Scientist: Which surface does this minibinder cover on its target, carbon monoxide dehydrogenase from Sulfobacillus?

The target sequence is: MQFDAHKIIDAPPNRVFPLLMDPAVLIDSMPGLKTMQEQSPGIYAVEMELGIPGFKGQYRGEMRLDQVVVPHRYHLLLEGQGPNGDIFMSLDVTLTSSHEGQTDLHYQGEGIFGDQSNSLTQKVLSGAGNVILGQFFNAIAKRARKMPH

The starting binder is: GQGKIAERAFELVKKNDKETAIEIVIDLIEEHTGFDGDGLTDFFQELSALAESEEQLDTAIEIFLTVVFNFLVFTEEQGQKILDAIQEQLDKLQ

Computed backbone of the complex, before any changes:
């Protein structure tokens, strides 16, 4: 599955970027994310639970945040495994100023979700991944607008 | 909490014209959450295209609604507002 989307956020990049790097914000902003434990700088052991009929279970993996240029860009790599196959996601996230006080957040990349030989599993897990990702950036946008400068 | 809302939405969709009901759900989710409705439509179309029976279509609908309500809806209050709006619009079609 390919990702390429823009989110306009009513806050400047220097307010948005720290939220994207904060594990407490990630836990609050990604439904189903149960734990996120820093193993080393920018590398986290993660555990997620899915309650989707036919795809219920626990997914465990590693999230890596690197290629960081504050407050403009970073790369996210997620590798996980669970009862319905492996999950892999690679995203480039870029923040640019669009107008004074606003950010154009662009996320672009790809993901592989579950057993490649099973079209239903791929569609379900990829669709869930896309929804979770969109919700995460929506939650970041809402949180950034409420922050005092 | 939010799992119950997805189950109630599924029961509402099953009682109505399913394509029309899903369109209403997508529109109301976009209205209340700001999530891209076209992305949700694409997701549902990919799931439903795999269905070869009414039973498999019901499964696709259940999966879709579970993903939407469990991952896009922040609070039980917001979920209940959306569910009430779905019911209201579906009632107008009767």
């Amino acid at each position: 599955m390919q990702f390429d989307a823009h989110k306009i956020i009513d806050a400047p990049p220097n307010r948005v970027f720290p939220l994207l790097m904060d594990p407490a914000v990630l836990i609050d902003s990604m439904p189903g994310l149960k734990t996120m434990q820093e193993q080393s700088p920018g590398i986290y052991a993660v555990e997620m639970e899915l309650g989707i009929p036919g795809f219920k279970g626990q997914y465990r993996g590693e999230m890596r945040l690197d290629q960081v240029v504050v407050p403009h860009r970073y790369h996210l790599l997620l590798e996980g495994q669970g009862p319905n196959g492996d999950i892999f996601m690679s995203l480039d996230v870029t923040l640019t100023s669009s107008h004074e006080g606003q950010t154009d957040l662009h996320y672009q990349g790809e993901g592989i979700f579950g057993d490649q030989s099973n079209s239903l599993t791929q569609k379900v897990l990829s669709g869930a991944g896309n929804v979770i990702l969109g919700q995460f950036f929506n939650a970041i946008a809402k949180r950034a607008r409420k922050m005092p400068h | 909490g939010q799992g119950k809302i997805a189950e109630r939405a599924f029961e509402l969709v099953k009682k109505n014209d399913k394509e029309t009901a899903i369109e209403i759900v997508i529109d109301l989710i976009e209205e209340h959450t700001g999530f891209d409705g076209d992305g949700l439509t694409d997701f549902f179309q990919e799931l439903s295209a795999l269905a070869e029976s009414e039973e498999q279509l019901d499964t696709a609908i259940e999966i879709f609604l579970t993903v939407v309500f469990n991952f896009l809806v922040f609070t039980e209050e917001q979920g209940q507002k959306i569910l009430d709006a779905i019911q209201e619009q579906l009632d107008k079609l009767q």

Colleague: A largely hydrophobic patch formed by a helix near the target's C-terminus, neighbouring loops and a bit of strand. Every structure and outcome here reflects a computed view of the interface, not a laboratory measurement. Each mutant is compared with its parent, the best design so far.

Scientist: Take L50A, in the binder's third helix. The starting design has no reliable pose, so the leucine's contacts are unknown. How does this alter recognition of the target?

Colleague: Predicted recognition improves greatly, and this mutant becomes the parent. A50 makes no consistent target contact, so contacts don't explain the gain. Perhaps the bulkier leucine keeps the binder from seating.

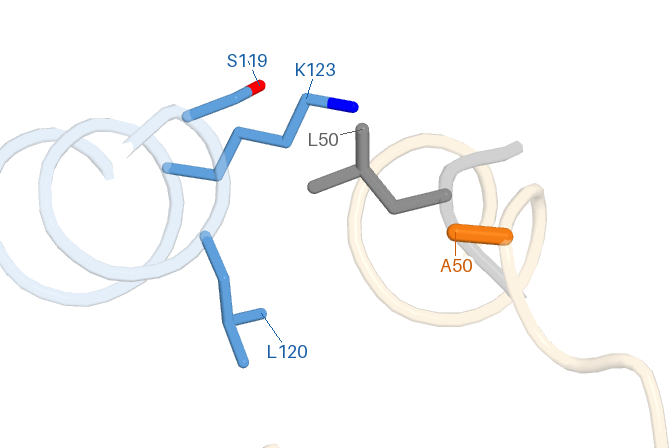
L50A is shown near target S119, L120 and K123, with the old side chain gray, the new one orange and target residues blue. In every panel, a dashed line is a polar contact in that particular model; only those that persist from model to model count as bonds in the text.

Scientist: Binder loop residue F35 rests on target V131 and G134, and I63, in the fourth helix, on target I52 and V124. What happens to binding with F35Y and I63V?

Colleague: It's predicted to be roughly unchanged, so the parent stays. Both keep their partners, while Y35 also reaches target Q135 and hydrogen-bonds to the backbone of N130. These conservative substitutions seem to preserve the packing.

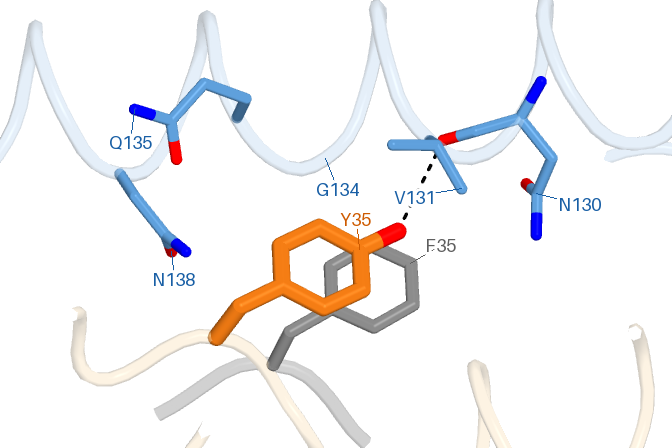
F35Y is shown with target N130, V131, G134 and Q135.

Scientist: In the fourth helix, V67 touches target I52, A128 and V131, and L72 touches target V131 and Q135. If built, would a mutant with V67E and L72N beat the parent?

Colleague: Probably not; it's predicted to fall far short, with no dependable pose. Burying a charge and an amide at mostly nonpolar contacts is likely costly, though their effects can't be separated.

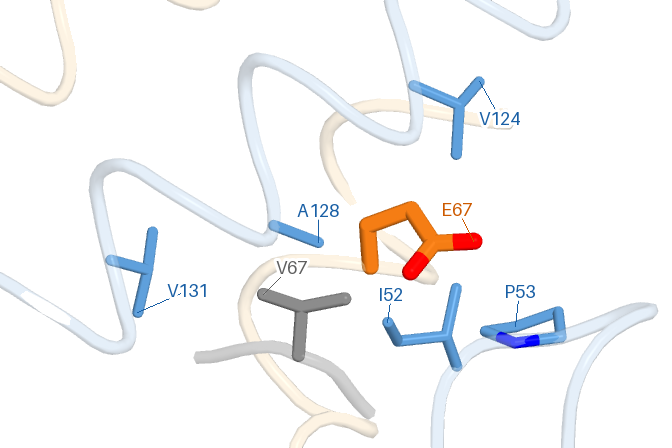
V67E is shown with target I52, A128 and V131.

Scientist: N70, on the same helix, only grazes target P31 and G51. Say what N70L does to the interaction.

Colleague: It loosens the modelled interaction. L70 settles against target G51, but binder E62 loses target P53 and binder I63 loses target I52. Accommodating leucine may shift the helix along that target loop.

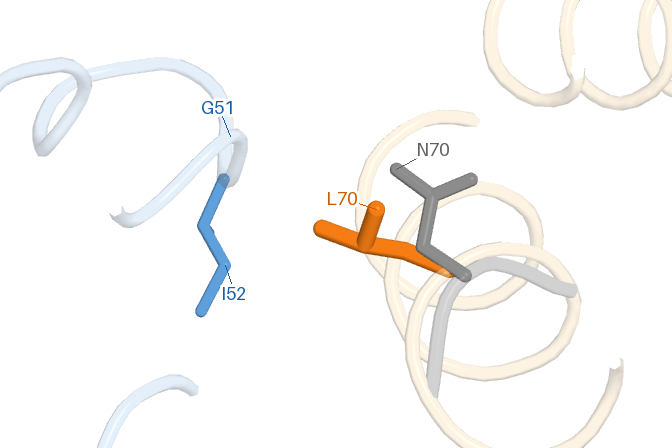
N70L is shown with target G51 and I52.

Scientist: G39, in the third helix, has no stable partner, while loop residue F74 lies against target S29, P31 and Q135. How do G39V and F74H alter recognition?

Colleague: It improves greatly in the prediction, and both are carried forward. V39 brushes target N130, and H74 hydrogen-bonds to target Q135. Binder E46 gains a salt bridge to target K123, while binder F71 loses target I52. Histidine may suit the polar glutamine, and replacing glycine may steady the helix, but neither can take the credit alone.

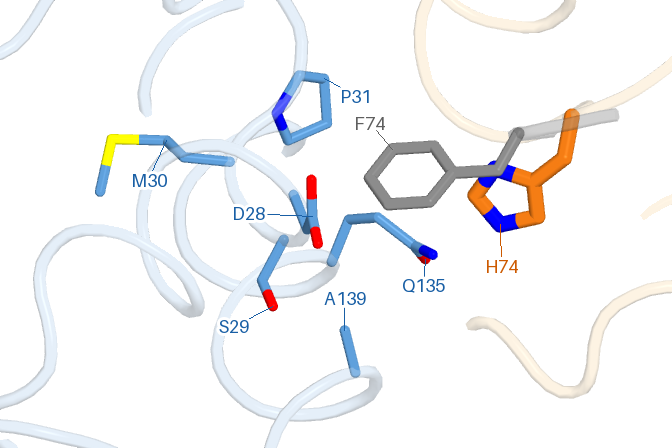
F74H is shown with target S29, P31 and Q135.

Scientist: F43, in the third helix, sits over target G127, and T66, in the fourth, meets target P53. What happens to binding with F43Q and T66M?

Colleague: Predicted binding gets much weaker, and no reliable pose emerges. Glycine leaves a flat patch on the target helix, which a ring probably covers better than glutamine does. The longer methionine may also interfere.

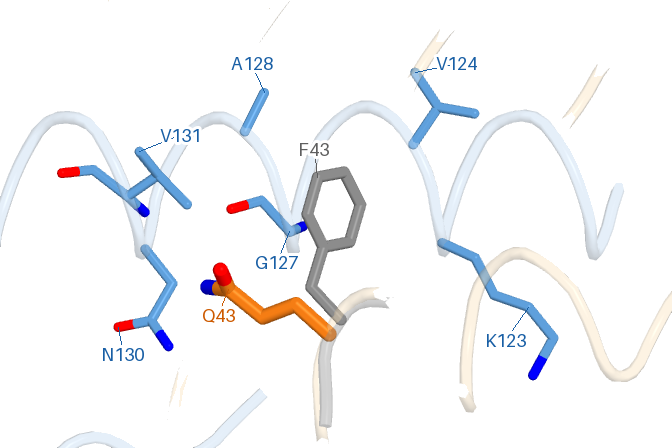
F43Q is laid onto the parent's pose near target V124, G127 and V131.

Scientist: Consider F43I at that same G127 contact, with E62L in the fourth helix, where the glutamate leans on target P53. Would this mutant bind better than the parent?

Colleague: Probably not; it's expected to do far worse. I43 touches target G127 and N130, but L62 has no lasting contact. Binder F71 regains target I52, while binder I63 loses it and E46 stops packing against target K123. A branched side chain may replace the ring poorly, and losing P53 could add to the cost.

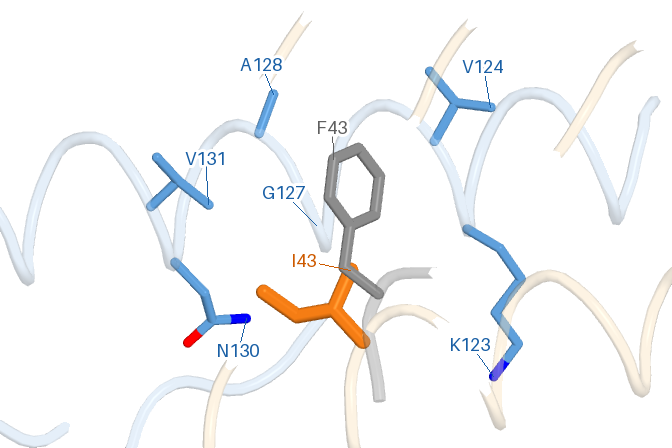
F43I is shown with target G127, N130 and V131.

Scientist: The parent's F35 covers target V131, G134 and Q135. Tell me what F35K does to the interaction.

Colleague: It loosens the predicted interaction sharply, leaving the pose uncertain. This lone substitution points to the ring's importance: tyrosine appears tolerated here, whereas flexible, charged lysine probably can't cover the same surface.

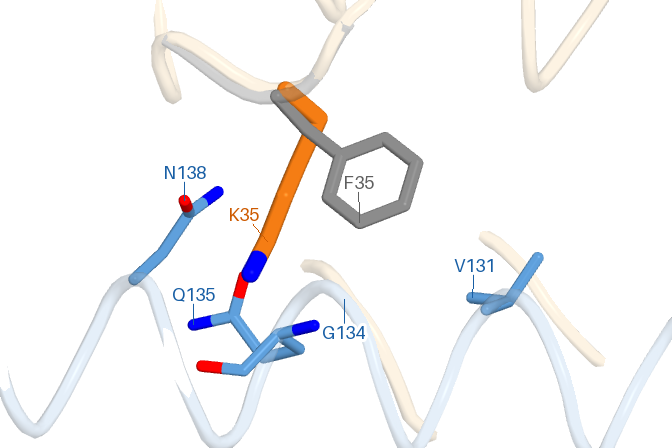
F35K is laid onto the parent's pose near target V131, G134 and Q135.

Scientist: E46, in the third helix, packs against target K123 and forms a salt bridge with it. Binder I63 contacts target I52, F55 and V124. How do E46D and I63A change recognition?

Colleague: Computed recognition improves, making this the parent. D46 still touches K123, without the salt bridge, and A63 keeps F55 and V124. Binder F43 now reaches target V131, and A50 meets target S119 and L120. Shorter side chains may let the helices sit closer, although neither substitution is isolated.

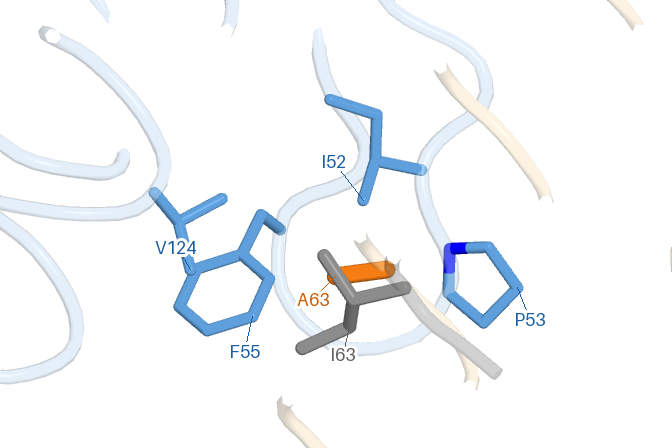
I63A is shown with target I52, F55 and V124.

Scientist: On the fourth helix, Q56 touches target L120 and E62 touches target P53. What happens to binding if we go with Q56M and E62M?

Colleague: Nothing much in the prediction, so neither is kept. Each methionine retains the old partner, which suggests these contacts rely on the side chain's carbon stretch more than its polar tip.

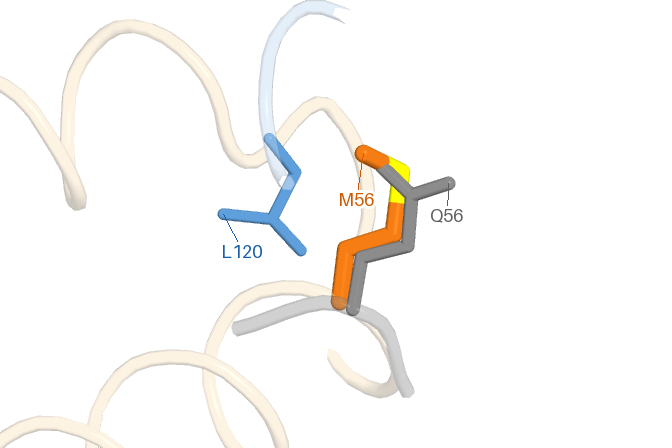
Q56M is shown with target L120.

Scientist: Binder V39 just skims target N130. Assuming V39I were built, would it beat the parent?

Colleague: Probably not; they're predicted to be about even, and valine stays. I39 lightly touches target N130 and V131, apparently too peripherally for an extra carbon to matter.

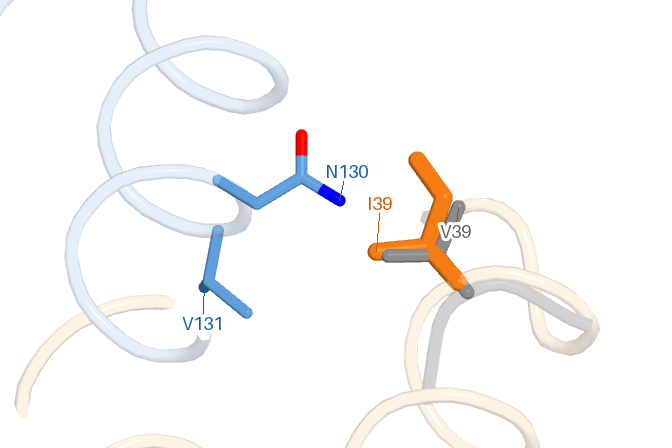
V39I is shown with target N130 and V131.

Scientist: Binder F43 now spans target G127 and V131, and Q56 rests on target L120. Say what F43Q with Q56V does to the interaction.

Colleague: The modelled interaction becomes much looser. Q43 keeps only G127, and V56 scarcely reaches L120. Binder F35, D46 and A50 also lose target Q135, K123 and S119, respectively. Both mutants carrying F43Q fare badly, which casts suspicion on losing the ring, though each has another substitution.

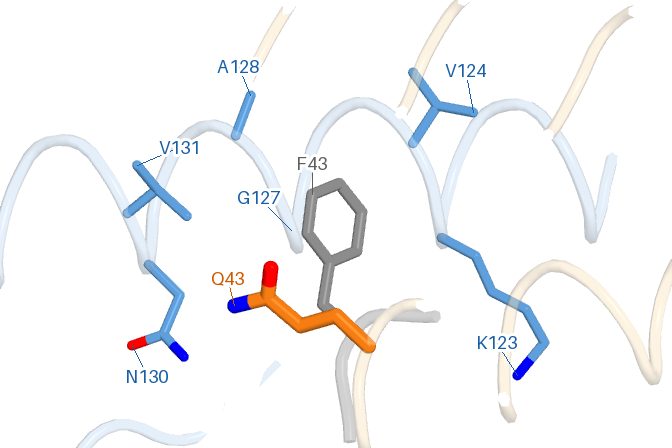
F43Q is shown with target G127, A128 and V131.

Scientist: With F43 on that same patch and D46 against target K123, how do F43Y and D46F alter recognition?

Colleague: Predicted recognition worsens. Y43 keeps the ring's contacts and hydrogen-bonds to the target backbone at V124 and A128, while F46 touches target M1 and K123. Binder T59 gains target L120, but A50 loses target S119 and A63 loses target F55. The bulk at binder position 46 may fit poorly, but the contacts don't settle it.

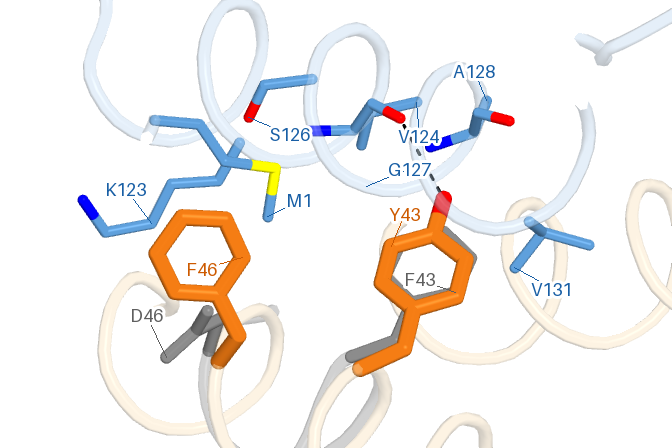
F43Y and D46F are shown with target M1, K123, V124, G127 and A128.

Scientist: Pair F43Y with F71Y instead. F71, in the fourth helix, nestles against the target's P31, L50 and I132. What happens to binding?

Colleague: It's expected to stay about the same, so the parent remains. Y71 keeps those partners and hydrogen-bonds to the backbone of target G51. Y43 again bonds to the target backbone, and packs against V124, G127, A128 and V131. Binder D46, A50 and A63 lose target K123, S119 and F55, respectively, perhaps offsetting the gains.

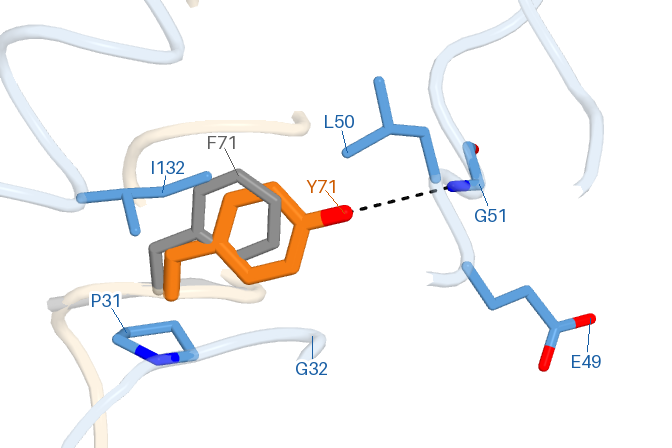
F71Y is shown with target P31, L50, G51 and I132.

Scientist: Suppose F43L and F71M replace those same rings, one over target G127 and V131, the other against target P31, L50 and I132. Would that beat the parent?

Colleague: Probably not; predicted binding falls short. L43 retains only G127, and M71 trades the target's L50 for V131. Both remain hydrophobic, so ring size or shape probably matters at one or both sites.

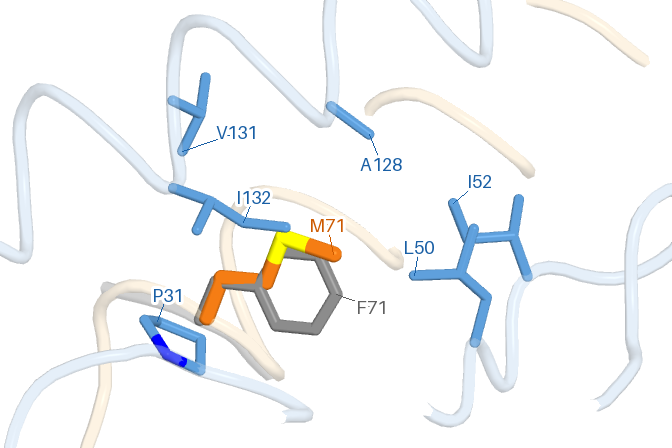
F71M is shown with target P31, L50, V131 and I132.

Scientist: Starting from the same ring contacts, tell me what F43L with F71V does to the interaction.

Colleague: It loosens it in the prediction. L43 again loses target V131, while V71 touches target P31, V131, I132 and Q135 but misses L50. Binder T59 gains target L120, and D46 loses target K123. Valine may be too short, though the shared F43L could explain both leucine mutants.

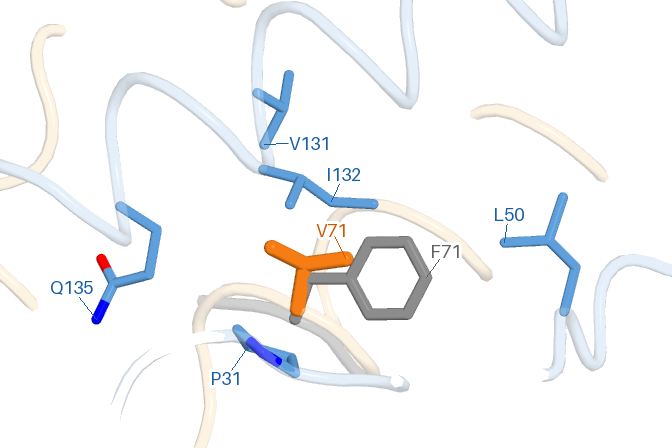
F71V is shown with target P31, L50, I132 and Q135.

Scientist: How does F43E alone, replacing the ring over target G127 and V131, alter recognition?

Colleague: Modelled recognition worsens greatly. E43 keeps only G127. Binder N70 gains a hydrogen bond to the backbone of target G51, but D46, A50 and T59 lose target K123, S119 and F55, respectively. A carboxylate is probably expensive to bury on this nonpolar patch.

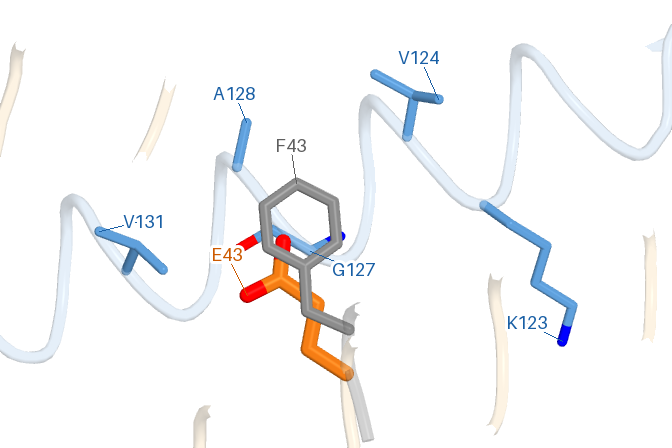
F43E is shown with target K123, G127 and V131.

Scientist: Binder F35 lies across target V131, G134 and Q135, and E62 against target P53. What happens to binding with F35V and E62K?

Colleague: It's predicted to get much weaker. Neither new residue holds a target contact. Binder T59 moves from target F55 to L120, A63 gains target P53 and F71 gains target I52, while D46 and A50 lose target K123 and S119. Losing the ring is a plausible cause, given F35K, though K62 may contribute.

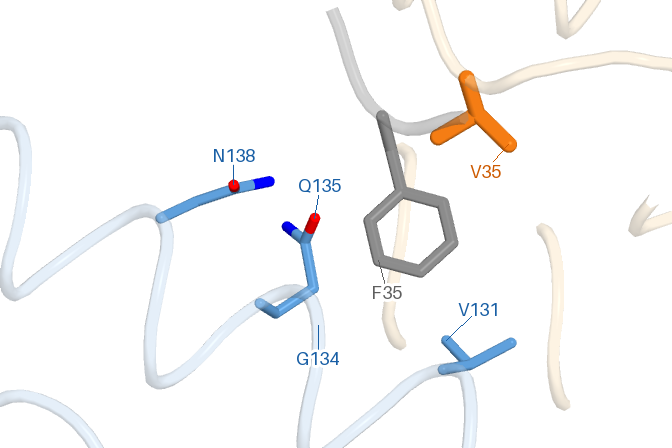
F35V is shown with target V131, G134 and Q135.

Scientist: Which design comes out best overall?

Colleague: The one carrying G39V, E46D, L50A, I63A and F74H. It has a confidently modelled interface and is predicted to bind far better than the start.

Its sequence is: GQGKIAERAFELVKKNDKETAIEIVIDLIEEHTGFDGDVLTDFFQDLSAAAESEEQLDTAIEAFLTVVFNFLVHTEEQGQKILDAIQEQLDKLQ

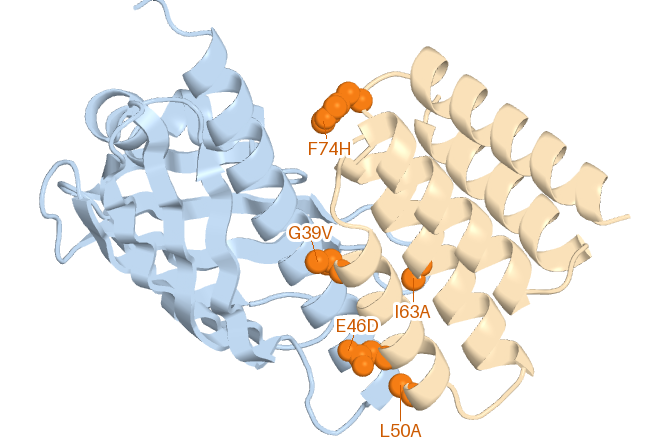
The final complex is shown with the target pale blue, the binder pale orange and side chains that differ from the start as orange spheres.

Scientist: So what does this target want from a binder?

Colleague: The predictions favor aromatic rings at binder positions 35 and 43, over target G134 and G127 and beside V131. They also favor hydrophobic V67 and L72 around target V131, and probably a ring at binder position 71 against target P31, L50 and I132, though that evidence comes from paired substitutions.

Small side chains are favored elsewhere: alanine over leucine at binder position 50 and, as a pair, D46 and A63. Binder H74, hydrogen-bonded to target Q135, is favored together with V39. Binder positions 56 and 62 tolerate methionine, which preserves their contacts with target L120 and P53.

The predictions argue against stripping out the rings, putting charges on the hydrophobic patch, or placing leucine at binder position 70. Added hydrogen bonds don't guarantee better predicted binding, so judge each alongside the packing gained or lost across the interface.